A minibinder against a staphylococcal helix-turn-helix regulator

A leucine on the target's last helix lay among other nonpolar side chains, in a patch rimmed by charged and polar groups. The target was a helix-turn-helix transcriptional regulator from Staphylococcus, with this sequence: MDLGKNIKFMRKRRGFTQVELSNKTGISAQAISNIERSYSKATQPQLESLSNALNCKISDLIVDDKEVDYEKIMFSDKKAFDALPLEDRMRILERLQEQADFMIERAKKQ

The first baseline was a 92-residue helical minibinder: SEEERIERELARVSALLERLDRRAERLPFTRRERRLVNFARFYAGAVDSILEERRRTGTPLSPSILRRLRRPVRKAAASAEVVRELLRLRAQ

A model of the two together, with the target as the first chain:
């Protein structure tokens, strides 16, 4: 899932139209539409405004939940994960935790 | 100790995941539920491997690392609990 799809998902989850998000962020509705459709990239200031308005972390918007088969990557590559320095393993777990929060919230809403 | 608390929670998560697998024999996981189960398994397995490495090597984990492991363990539990609730609702 790319940045634009993440922003659209979070916007709809909050119940905002593109115009309402525009009002809350100061980003034009057209710019929001272009970002959500992946026609343009959000700048760092735009990401900050969007994350604040959507009450989430910037990492929630930019971490791509690439079609990650967690079982395949994590269990078939378990030796590679376990071989990483401990701090790198901790940072990976922390990054994936943010994505888990996103997935859990989506599951509860549906 | 903090390490003992983490180990107890991991055991709880593992037991829950086993029960979910048994329930899924009759009512298979949806794609979303499978992703959450796989996520819970990864987290629990990763934390368990870190603790097992410490036991095997005798290398102590710092209090800072132990505190940072709390959230991964809680997320494993939360993911598995959401699946349990979703299965319960679909079974009605």
């Amino acid at each position: 899932m790319d940045l634009g799809k993440n922003i659209k998902f979070m916007r709809k989850r909050r119940g905002f139209t593109q115009v309402e998000l525009s009002n809350k962020t100061g980003i034009s509705a057209q710019a929001i539409s272009n970002i959500e459709r992946s026609y343009s990239k959000a700048t760092q200031p735009q990401l900050e405004s969007l994350s604040n308005a959507l009450n989430c972390k910037i990492s929630d918007l930019i971490v791509d939940d690439k079609e990650v088969d967690y079982e395949k990557i994590m269990f078939s590559d378990k030796k590679a994960f376990d071989a990483l320095p401990l701090e790198d393993r901790m940072r990976i777990l922390e990054r994936l935790q943010e994505q888990a929060d996103f997935m859990i919230e989506r599951a509860k809403k549906q | 100790s903090e390490e003992e608390r983490i180990e107890r929670e991991l055991a709880r998560v593992s037991a829950l995941l086993e029960r979910l697998d048994r329930r899924a024999e009759r009512l298979p996981f949806t794609r979303r539920e499978r992703r959450l189960v796989n996520f819970a398994r990864f987290y629990a397995g990763a934390v368990d491997s870190i603790l097992e490495e410490r036991r095997r090597t005798g290398t102590p984990l710092s209090p800072s690392i132990l505190r940072r492991l709390r959230r991964p363990v809680r997320k494993a539990a939360a993911s598995a609990e959401v699946v349990r609730e979703l299965l319960r609702l679909r079974a009605q």

That leucine, target L93, met F42, Y43 and A46 on the binder's second helix, while the binder's third helix ran alongside. All structures and binding effects here were computed rather than measured, and may be mistaken. Every mutation was made in the binder.

The first step, R35→S, F39→Y and E53→A, gave a poorer predicted binder. R35 had rested on target M103, F39 on target Y70 and A100, and E53 had formed a salt bridge with target R89. Alanine cannot keep that bridge, a plausible cost, but the variant could not be placed reliably.

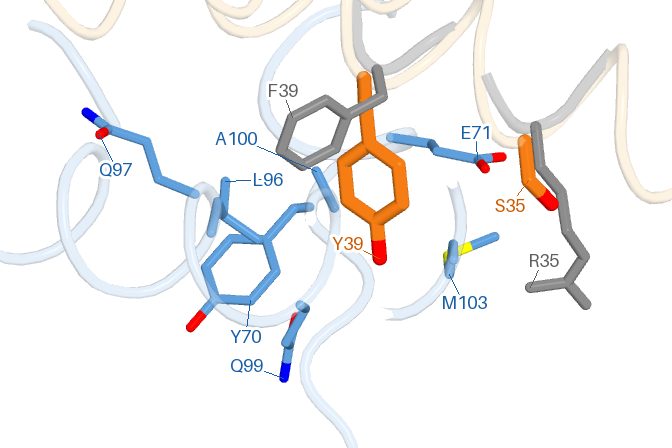
F39→Y and R35→S near target Y70, A100 and M103, with old side chains gray, new ones orange and target residues blue. Dashes in these pictures mark polar contacts in a single prediction; the text counts only contacts that most of the models share.

R41→M, I65→V and R68→Y were predicted to impair binding. R41 had no steady partner, I65 had touched target L86 and M90, and R68 had paired with target E87 and E94. The new arrangement was uncertain, but neutral tyrosine probably suited those carboxylates less well than arginine.

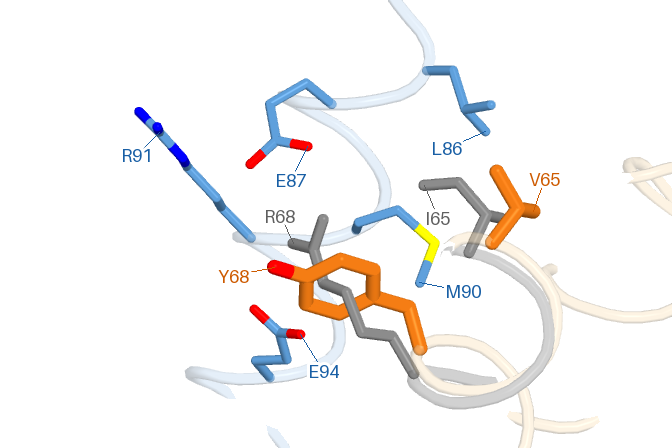
R68→Y and I65→V beside target L86, E87, M90 and E94.

With R32→Q, N38→G and A46→S, the design was superior by the score and became the baseline. Q32 kept target A107 but lost Q110, G38 gave up target E71 and grazed M74, and S46 lay against target F81 and L93 as alanine had. These contacts did not explain the gain.

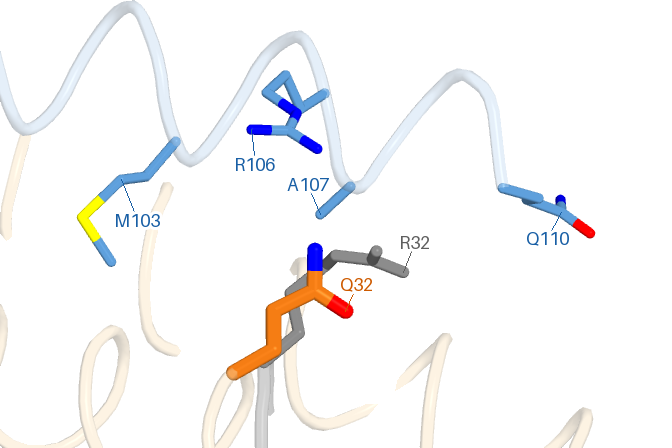
R32→Q near target A107 and Q110.

G45→E, L69→V and R71→Q left predicted binding about the same and were not kept. E45 only brushed target K78 despite their opposite charges. V69 preserved the nonpolar contact with target M90, while Q71 met target Q97 more lightly than arginine had.

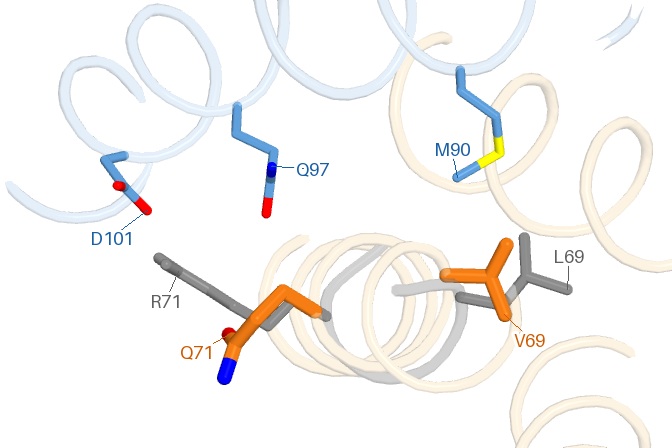
L69→V and R71→Q facing target M90 and Q97.

S49→R, L69→T and K75→Y were predicted to destabilize the complex greatly, and no dependable model emerged. S49 had skimmed target K78 and D82, L69 had covered target M90, and K75 had formed a salt bridge with target D101. Added bulk, a hydroxyl beside methionine or the lost charge pair could each have contributed.

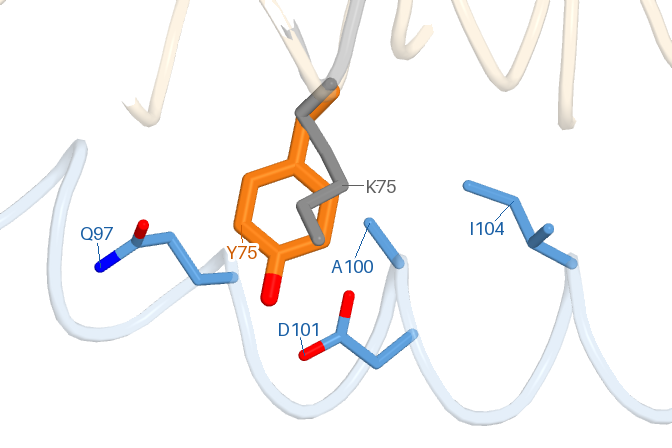
K75→Y near target Q97, A100 and D101.

The next step, G45→S, S49→T and P72→A, produced a better predicted binder and was carried forward. Two glancing contacts became firmer, as S45 hydrogen-bonded to target K78 and T49 settled against target D82. A72 only grazed target Q97, and binder R68 gained packing with target E94. Small hydroxyl side chains seemed to suit this charged rim, although removing a helical proline may also have helped.

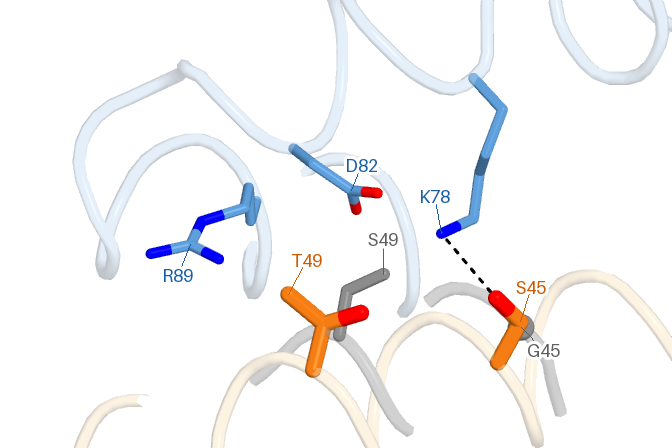
S49→T and G45→S beside target K78 and D82.

F42→V with E53→R was far inferior by the score. F42 had nestled among target M74, K78, F81, L93 and L96, a space that valine probably could not fill. Arginine at 53 also replaced the acidic partner of target R89 with a like charge. The variant had no reliable placement, and the two effects could not be separated.

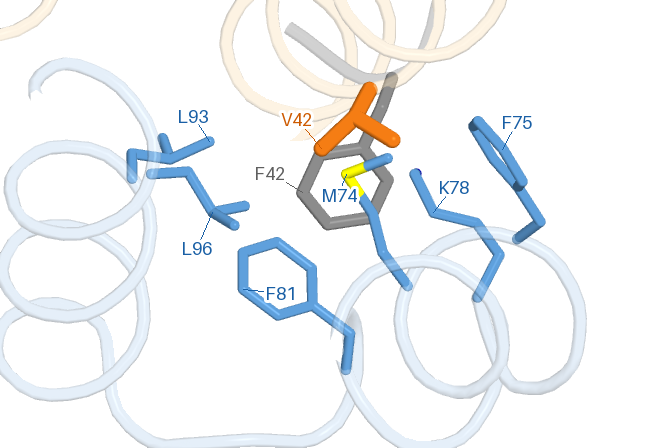
F42→V among target M74, F81, L93 and L96.

R35→E and F39→Y made little difference to predicted binding, so the baseline stood. E35 still touched target M103, but lost both a salt bridge to target E67 and a like-charge approach to target R106, changes that may have cancelled. Y39 retained target L96, A100 and M103, added M74 and hydrogen-bonded to Q99, without evident net benefit.

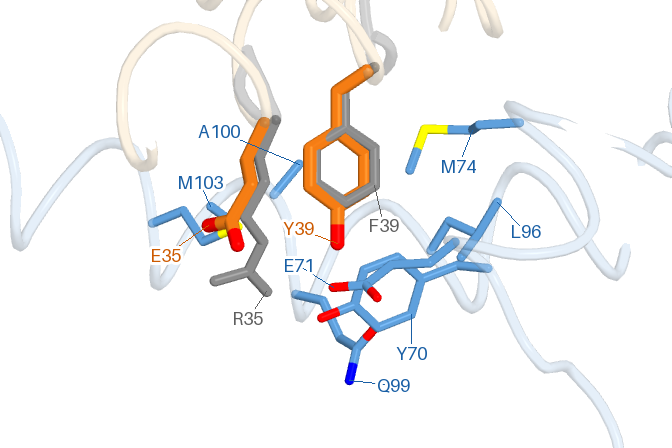
F39→Y and R35→E near target M74, Q99 and M103.

R35→Q, F39→Y and I65→Q were about level with the baseline by the score and were set aside. Q35 and Y39 both lay against target M103, and position 65 moved from target L86 to M90. Tyrosine again seemed tolerated at 39, suggesting that the first step had suffered from its other mutations.

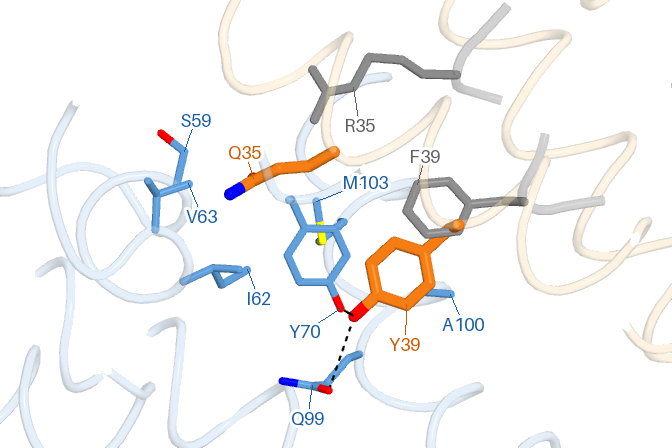
F39→Y and R35→Q near target Y70, Q99, A100 and M103.

Y43→F with L69→E made a far poorer predicted binder, whose position on the target was unresolved. Y43 had lain along target L93, L96 and Q97 and hydrogen-bonded to the backbone of L93 and Q97, using a hydroxyl that phenylalanine lacks. Glutamate put a charge where L69 had covered target M90. This step alone could not apportion the loss.

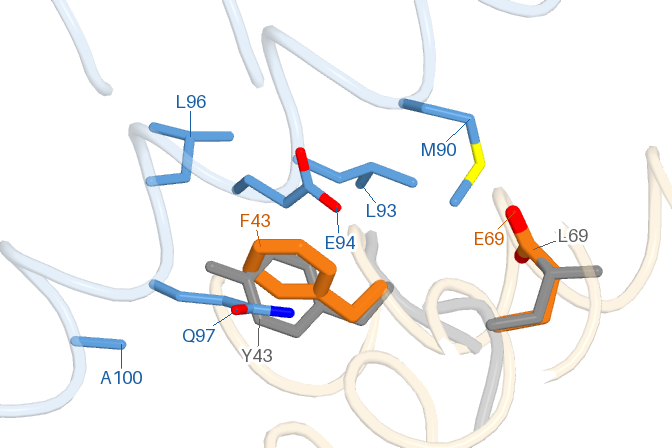
Y43→F and L69→E beside target M90, L93 and Q97.

Y43→F with R71→S was predicted to improve binding greatly, and the pair entered the baseline. F43 gave up the backbone hydrogen bonds but kept target L93, L96 and Q97 and reached A100. S71 hydrogen-bonded to target Q97, which arginine had only brushed, while binder R68 lost its packing with target E94. The gain could have come from burying a wholly nonpolar ring, from the new hydrogen bond, or from both. L69→E now looked the likelier cause of the preceding loss.

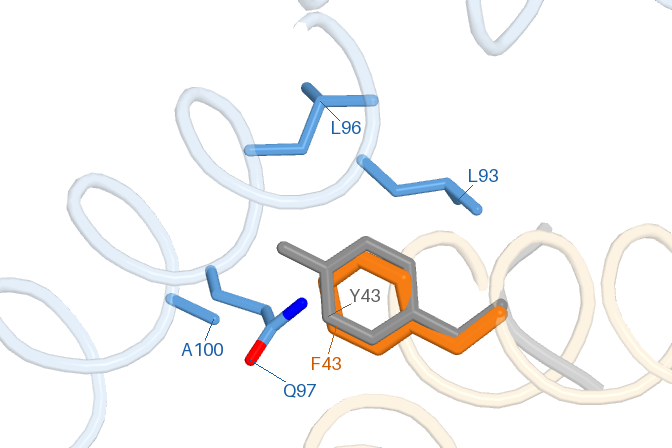
Y43→F against target L93, L96, Q97 and A100.

I50→W and V82→W were predicted to destabilize the complex severely. I50 had met target L86 and V82 had met target I104, near opposite ends of the interface. Tryptophan may have been too large for one or both of these aliphatic contacts, though there was no trustworthy structure to confirm it.

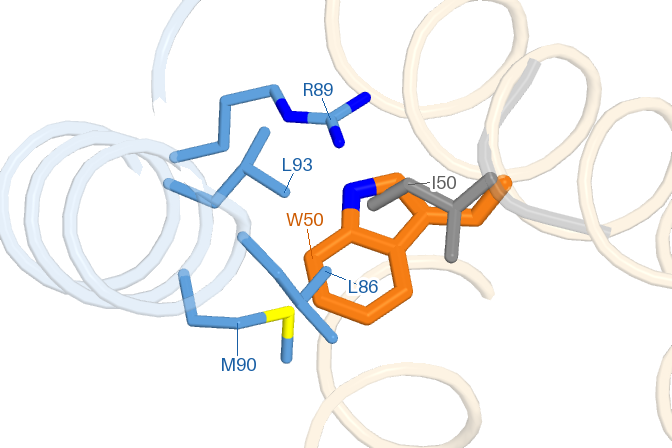
I50→W near target L86, R89 and M90.

The variant bearing L36→E, F42→Y and A72→S was much inferior by the score and could not be positioned with confidence. L36 had leaned on target M103, F42 had occupied the hollow around target F81, and A72 had skimmed target Q97. All three mutations added polarity, which was probably most costly at the two nonpolar contacts.

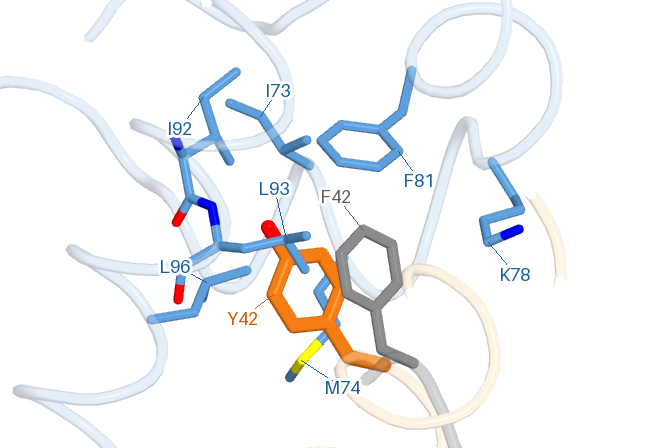
F42→Y among target M74, F81, L93 and L96.

F43→T, T49→K and S79→V yielded a poorer predicted binder. T43 kept only a faint touch on target L93, whereas K49 still met target D82 and position 79 still grazed target A100 and I104. Binder Q32 lost target A107, F39 traded target M74 and Q99 for Q97, and F42 gained target I73. Removing the ring may thus have unsettled its neighbours as well.

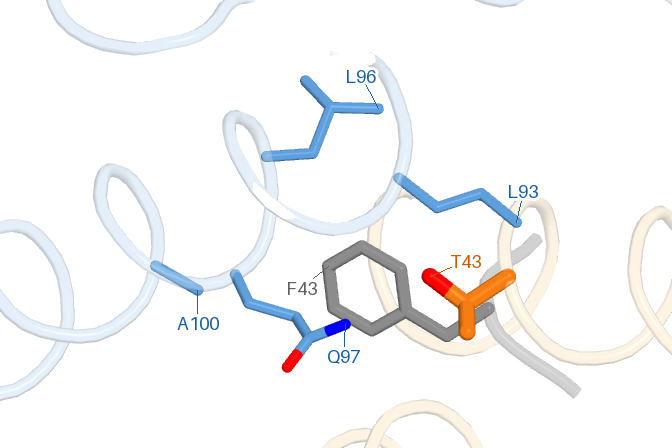
F43→T facing target L93, L96, Q97 and A100.

Predicted binding was essentially unchanged by E2→D, R34→E and R35→Q, which were not adopted. Positions 2 and 34 had no steady target partner before or after. Q35 kept target M103 while shedding arginine's salt bridge, now to target E71, and its like-charge approach to target R106, perhaps another even trade.

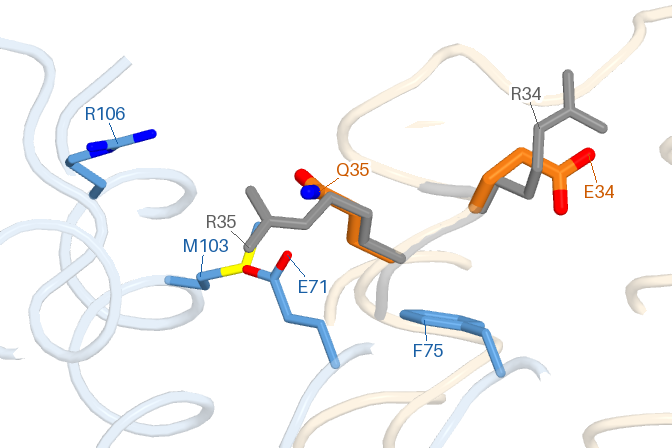
R35→Q and R34→E near target E71, M103 and R106.

I65→N, A72→G and L86→Q were predicted to impair binding. Position 65 shifted from target L86 to M90, as it had with glutamine at no apparent cost. G72 grazed target Q97, and Q86 brushed target A107 and Q110. The contacts explained little, although glycine and asparagine, both poor helix formers, may have weakened the binder's third helix.

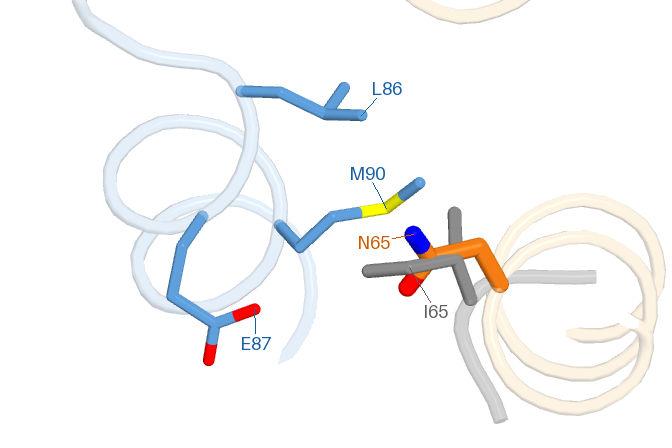
I65→N beside target L86, E87 and M90.

The best design was a far better predicted binder than the start. It carried R32→Q, N38→G, Y43→F, G45→S, A46→S, S49→T, R71→S and P72→A: SEEERIERELARVSALLERLDRRAERLPFTRQERRLVGFARFFASSVDTILEERRRTGTPLSPSILRRLRSAVRKAAASAEVVRELLRLRAQ

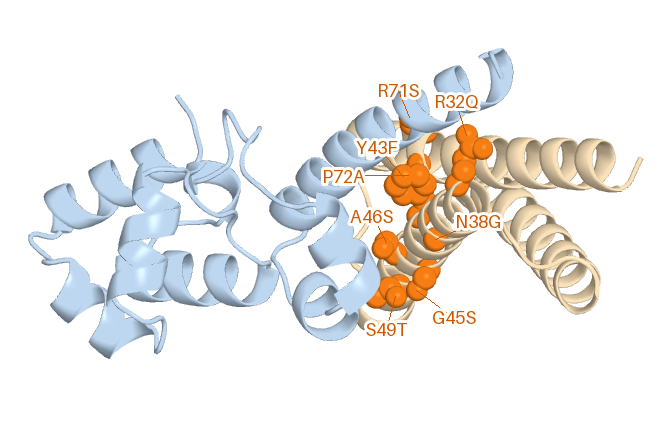
The whole final complex, with the target pale blue, the binder pale orange and side chains that differ from the start as orange spheres.

Although grouped mutations left each residue's share uncertain, the predictions favored an aromatic core on the binder's second helix: phenylalanine at 42 and 43, and phenylalanine or tyrosine at 39, covering target M74, F81, L93, L96 and A100. Around it they favored moderate aliphatic side chains at binder positions 36, 50, 69 and 82, and small hydroxyl side chains at 45, 49 and 71, facing target K78, D82 and Q97. The best design also kept salt bridges from binder E53 to target R89, R68 to target E87 and E94, and K75 to target D101, whereas binder position 35 accepted either charge or glutamine. The predictions argued against shrinking the core rings, putting polar or charged groups into the central nonpolar contacts, crowding the ends with tryptophan, and breaking the charge pairs at 53, 68 and 75.